# Recognition of a DUF370 protein by a nanobody

The starting design was a 122-residue nanobody, modelled against a DUF370 domain-containing protein. All structures and binding outcomes described here were predicted by computer, not measured.

Target: MSRSRELISLGPESLVLRERIVAIVKPDTIPIQRLIRRYDGEGQLIDLTGGGKARAAVITDAGFIILSPLRPKTIAARFLEAGDGMEKEEEK

Starting nanobody: QVQLQESGGGLVQAGGSLRLSCAASGNTSGILFMGWYRQAPGKEREFVAGIDVLGVIDYADSVKGRFTISRDNAKNTVYLQMNSLKPEDTAVYYCAVLRLRSPGDTDTIEYWGQGTQVTVSS

Numbering runs sequentially along each chain rather than by an antibody scheme. The nanobody's CDR2 lay against a target helix, where Asp58 formed salt bridges with target Arg34 and Arg38, and Asp52 hydrogen-bonded to target Tyr39. Framework Phe47 also met target Arg34, while CDR3 reached target Pro31, Ile32 and Pro72 and the strand bearing Ile24 and Val25. Each design made two swaps in the current lead, initially this nanobody.

## Design 1

Phenylalanine 33 in CDR1, without a steady contact, was changed to tyrosine, and leucine 54 in CDR2, against target Asp61, to histidine. Judged against the current lead, the predicted hold was far looser. No reliable pose emerged to show which of these more polar side chains was responsible.

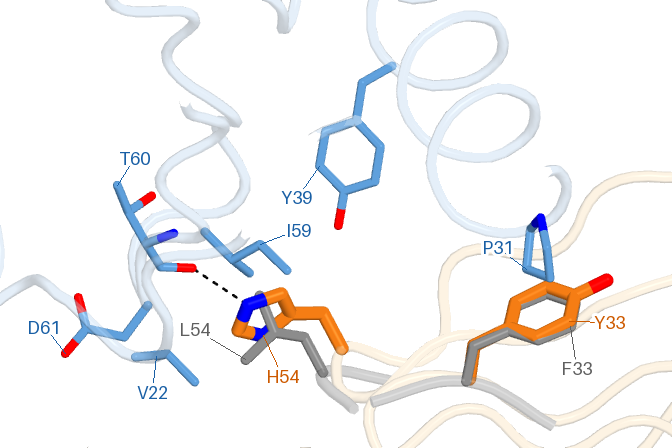
Leucine 54 to histidine and phenylalanine 33 to tyrosine near target Pro31, Tyr39 and Asp61, with old side chains gray, new ones orange and target residues blue. Here and below, any dashes link polar atoms that lie close in one sampled model; some don't hold up in repeat predictions, and the text doesn't count them.

## Design 2

Isoleucine 57 in CDR2, whose backbone hydrogen-bonded to target Arg38, became leucine; leucine 100 in CDR3, grazing target Val25, became phenylalanine. The model suggested that the pair hindered recognition. Phe100 lay against target Ala23 and Val25, but the bond at 57 disappeared and binder Val56 left target Tyr39, losses that may have outweighed the gain.

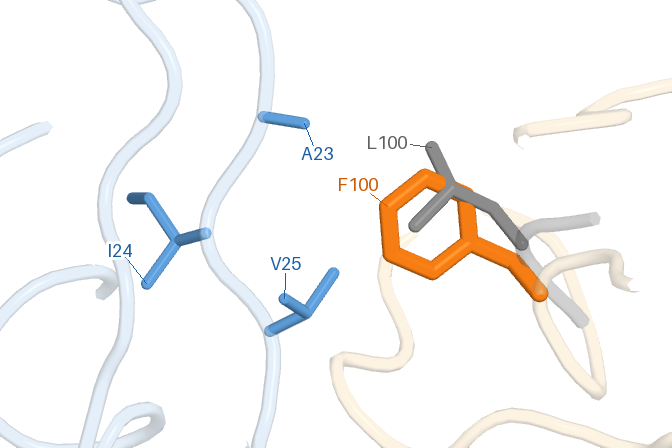
Leucine 100 to phenylalanine beside target Ala23, Ile24 and Val25.

## Design 3

Isoleucine 57, backbone-bonded to target Arg38, became threonine, and leucine 98 in CDR3, resting on target Ile32, became glutamate. Predicted binding went down. Thr57 kept its bond, while Glu98 hydrogen-bonded to target Thr29 and met Pro31 and Ile32. Placing a charge against those nonpolar residues may have cost more than the new bond repaid.

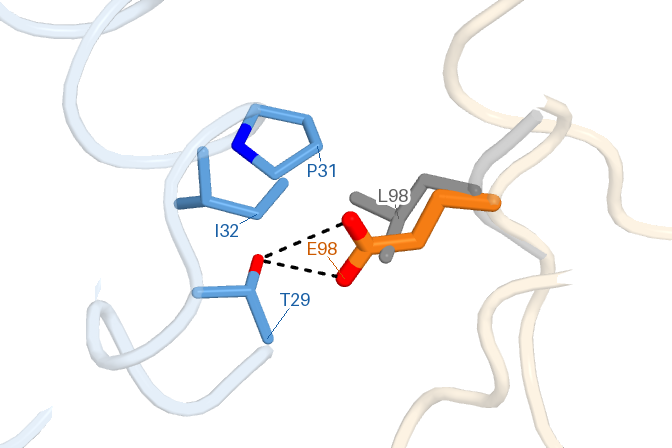
Leucine 98 to glutamate beside target Thr29, Pro31 and Ile32.

## Design 4

Aspartate 58, paired with target Arg34 and Arg38, became proline; aspartate 105 in CDR3, brushing target Ile24, became tyrosine. In the model, this left the nanobody much worse at binding. Its placement was uncertain, but proline cannot form salt bridges, which offered one plausible explanation.

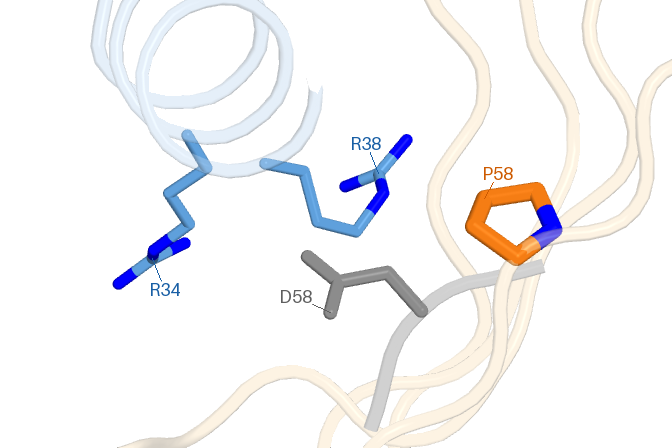
Aspartate 58 to proline beside target Arg34 and Arg38.

## Design 5

Aspartate 58, the partner of both target arginines, became leucine, and leucine 98, on target Ile32, became tyrosine. The mutant was expected to bind far less avidly than the current lead. It found no dependable pose. Lost charge pairing was again a suspect, although the bulkier Tyr98 could have contributed.

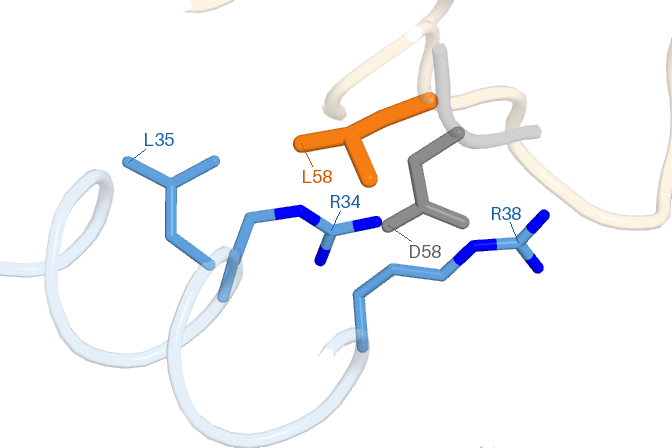
Aspartate 58 to leucine beside target Arg34, Leu35 and Arg38.

## Design 6

Isoleucine 57, backbone-bonded to target Arg38, became methionine; leucine 100, grazing target Val25, became valine. Predicted engagement intensified, making this the current lead. Met57 kept the bond, Val100 met target Ala23, and binder Pro103 settled on target Val22 and Phe79, though binder Glu110 eased away from target Pro31. The smaller valine perhaps let CDR3 sit better, but neither swap was tested alone.

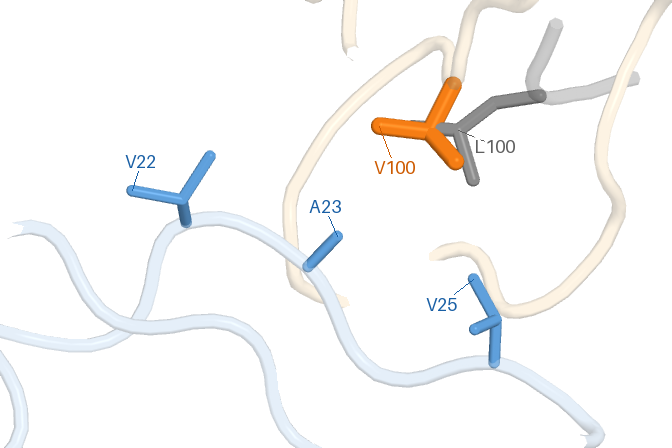
Leucine 100 to valine beside target Val22, Ala23 and Val25.

## Design 7

Aspartate 58, now bridging to target Arg34 and leaning on Arg38, became leucine; aspartate 105, brushing target Ile24, became glutamate. The modelled hold was much looser than the current lead's, with no trustworthy pose. Since position 105 kept its charge, the loss of charge at 58 seemed the likelier cause.

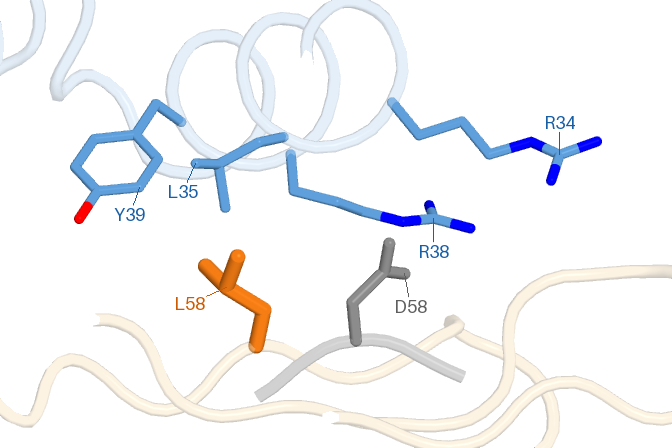
Aspartate 58 to leucine amid target Arg34, Leu35, Arg38 and Tyr39.

## Design 8

In CDR3, proline 103, on target Val22 and Phe79, became tyrosine, and glutamate 110, just reaching target Pro31, became valine. The model suggested poorer recognition. Val110 met target Thr29 and Pro31, and binder Asp58 regained its bridge to target Arg38, but Tyr103 made no lasting contact. Losing proline's compact nonpolar fit probably outweighed these gains.

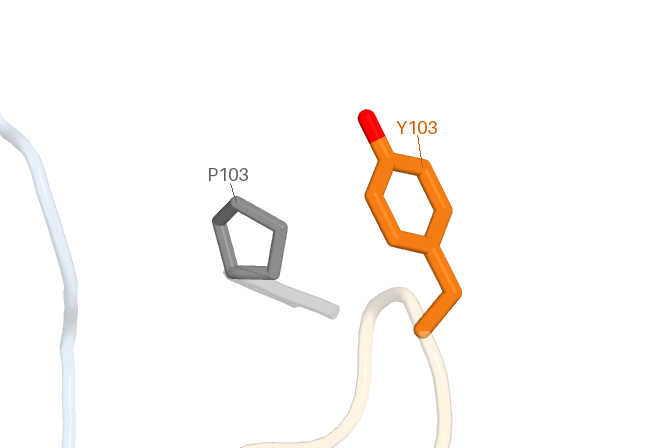
Proline 103 to tyrosine, with the old binder laid onto the new pose and no target residue close enough to draw.

## Design 9

Valine 56 in CDR2, against target Tyr39, became tyrosine; aspartate 105, brushing target Ile24, became threonine. Computed binding fell steeply. Without a credible pose the cause stayed open: the ring at 56 may have been too large, or Asp105 may have mattered more than its light contact implied.

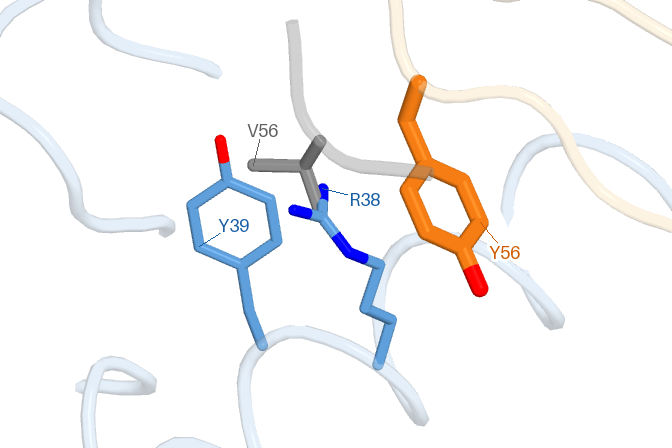
Valine 56 to tyrosine beside target Arg38 and Tyr39.

## Design 10

Leucine 54, against target Tyr39 and Asp61, became isoleucine; aspartate 58, bridging to target Arg34, became glutamate. The nanobody appeared far worse at binding in the model, and could not be placed with confidence. Both swaps preserved chemical character, suggesting that exact branching or reach mattered at one or both sites.

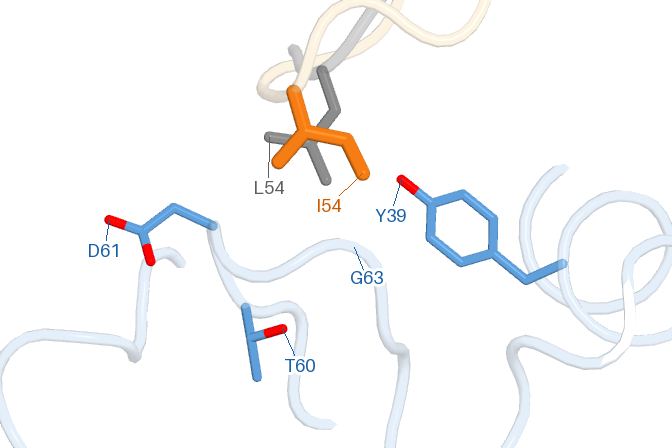
Leucine 54 to isoleucine beside target Tyr39, Thr60 and Asp61.

## Design 11

Aspartate 52, which touched target Leu35 and hydrogen-bonded to Tyr39, became phenylalanine, as did methionine 57, backbone-bonded to target Arg38. The mutant was predicted to bind more avidly and became the current lead.

Phe52 traded the hydrogen bond for packing against target Pro31 and Leu35, while Phe57 kept its backbone bond. Binder Phe33, Phe47 and Val56 gained contacts with target Pro31, Ile30 and Leu35, respectively. This nonpolar helix face plausibly suited a ring better than a carboxylate, although Phe57 may also have helped.

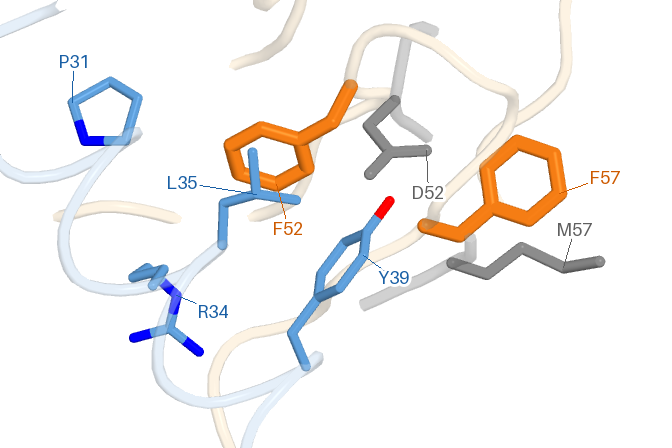
Aspartate 52 to phenylalanine and methionine 57 to phenylalanine, with target Pro31, Arg34, Leu35 and Tyr39.

## Design 12

In CDR3, threonine 106, on target Ile24 and Pro72, became tyrosine, as did isoleucine 109, which lacked a steady contact. Modelled engagement strengthened, and this became the current lead. Tyr106 spread across target Pro72, Lys73 and Ala76, and binder Leu54 reached target Val22. A broad ring covering that helix was the likely benefit, though Tyr109, still without a stable contact, could have acted indirectly.

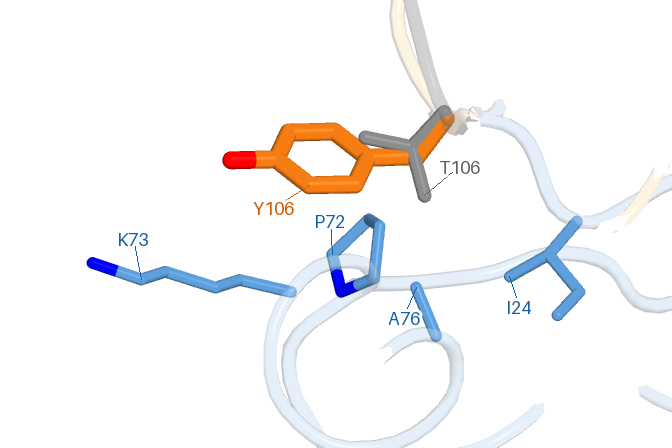
Threonine 106 to tyrosine beside target Ile24, Pro72, Lys73 and Ala76.

## Design 13

Tyrosine 59 in CDR2, backbone-bonded to target Arg34, became phenylalanine; glycine 104 in CDR3, skimming target Ala76, Phe79 and Leu80, became serine. The predicted hold was neither firmer nor looser, so the current lead stood. Phe59 kept the bond, which needed no hydroxyl. Ser104 pressed closer to those three residues and binder Pro103 gained a backbone bond to target Ile24, without evident benefit.

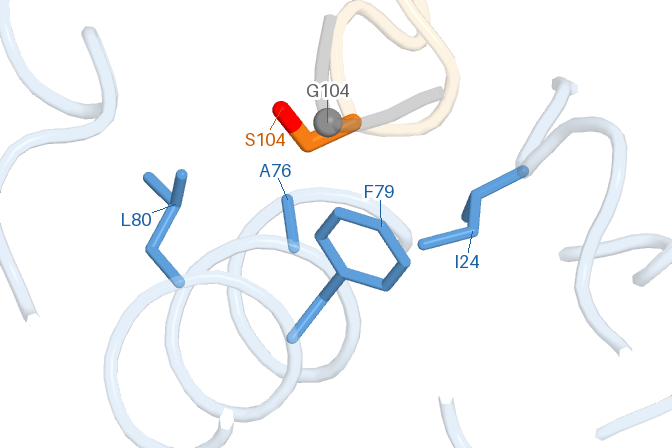
Glycine 104 to serine beside target Ile24, Ala76, Phe79 and Leu80.

## Design 14

Valine 53 in CDR2, lightly touching target Val22 and Ile59, became methionine; aspartate 58, bridging to target Arg34, became leucine. The model suggested severely hindered recognition. Met53 found no steady partner and Leu58 only grazed target Leu35. Framework Tyr37 shifted from target Ile30 to Pro31, while binder Phe47 left target Ile30 and binder Leu32 left target Ala23. Losing the salt bridge may have unseated this whole face.

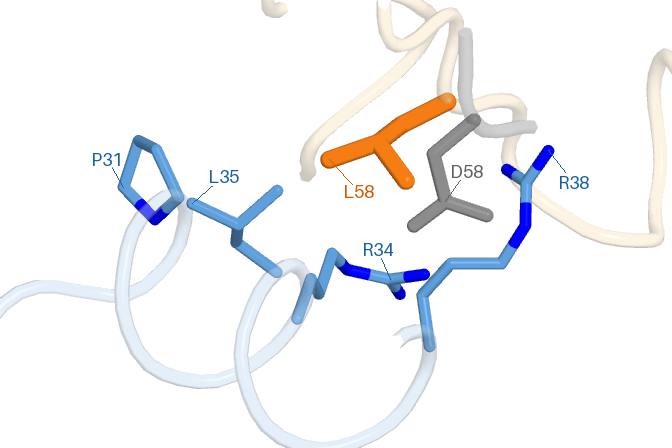
Aspartate 58 to leucine amid target Pro31, Arg34, Leu35 and Arg38.

## Design 15

Phenylalanine 57, backbone-bonded to target Arg38, became alanine; tyrosine 106, across target Pro72, Lys73 and Ala76, became glycine. Predicted binding dropped sharply. Ala57 kept its bond, Gly106 made backbone bonds to target Ile24 and Lys26, and binder Asp107 paired with that lysine. These polar gains apparently could not replace the packing lost at binder Tyr106, Pro103 and Val56.

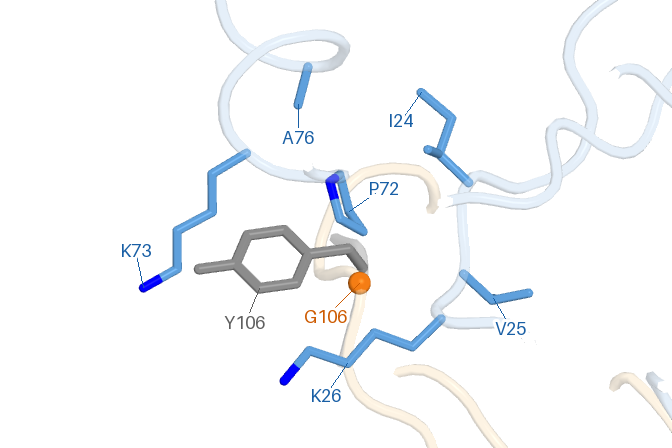
Tyrosine 106 to glycine among target Ile24, Lys26, Pro72, Lys73 and Ala76.

## Design 16

Leucine 98, on target Pro31 and Ile32, became arginine; glycine 104, skimming target Ala76, Phe79 and Leu80, became methionine. In the model, the nanobody became a much poorer binder. Arg98 touched only target Thr29. Met104 packed against its three neighbours and new polar links formed elsewhere, but binder Pro103 left target Val22 and binder Phe47 left target Ile30. Charge at 98 again looked unsuitable, although crowding at 104 was also possible.

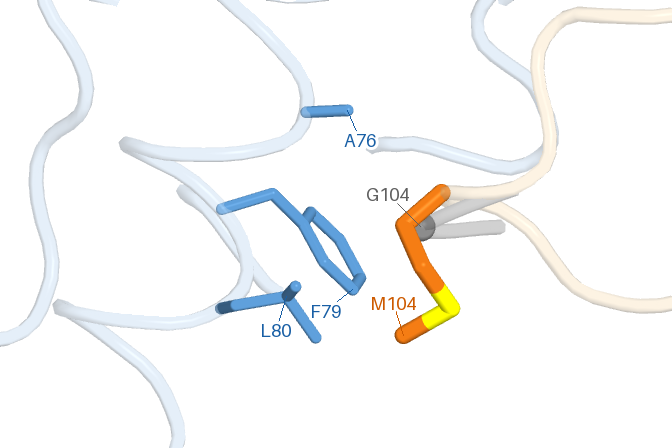
Glycine 104 to methionine beside target Ala76, Phe79 and Leu80.

## What the target asked of a binder

Design 12 was the best overall, with a confidently modelled interface and far better predicted binding than the start. It carried Phe52, Phe57, Val100, Tyr106 and Tyr109.

Final nanobody: QVQLQESGGGLVQAGGSLRLSCAASGNTSGILFMGWYRQAPGKEREFVAGIFVLGVFDYADSVKGRFTISRDNAKNTVYLQMNSLKPEDTAVYYCAVLRVRSPGDYDTYEYWGQGTQVTVSS

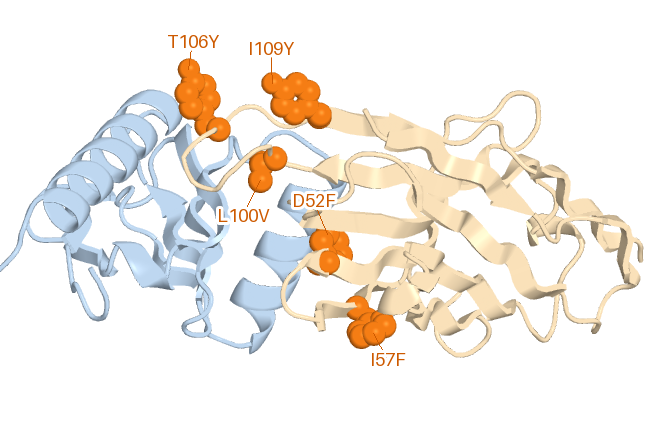
The final complex, with the target pale blue, the binder pale orange and side chains that differ from the start as orange spheres.

The predictions favored nonpolar cover for the target helix spanning Ile30 to Leu35, supplied by binder Phe52, Leu98 and Val56 together with Phe33, Tyr37 and Phe47. Beside this, they favored aspartate at binder position 58, facing target Arg34 and Arg38. Every design replacing it fared far worse, even with glutamate, though each carried a second swap. Binder positions 57 and 59 bonded to these arginines through the backbone, leaving their side-chain needs less clear.

In CDR3, the predictions favored a compact valine at 100, proline at 103 against target Val22 and Phe79, and tyrosine at 106 across target Pro72, Lys73 and Ala76. They argued against charge at 98 and against trading nonpolar packing for extra polar bonds. More tentatively, they discouraged bulk at 56 and 104, and changes to Leu54 or Asp105.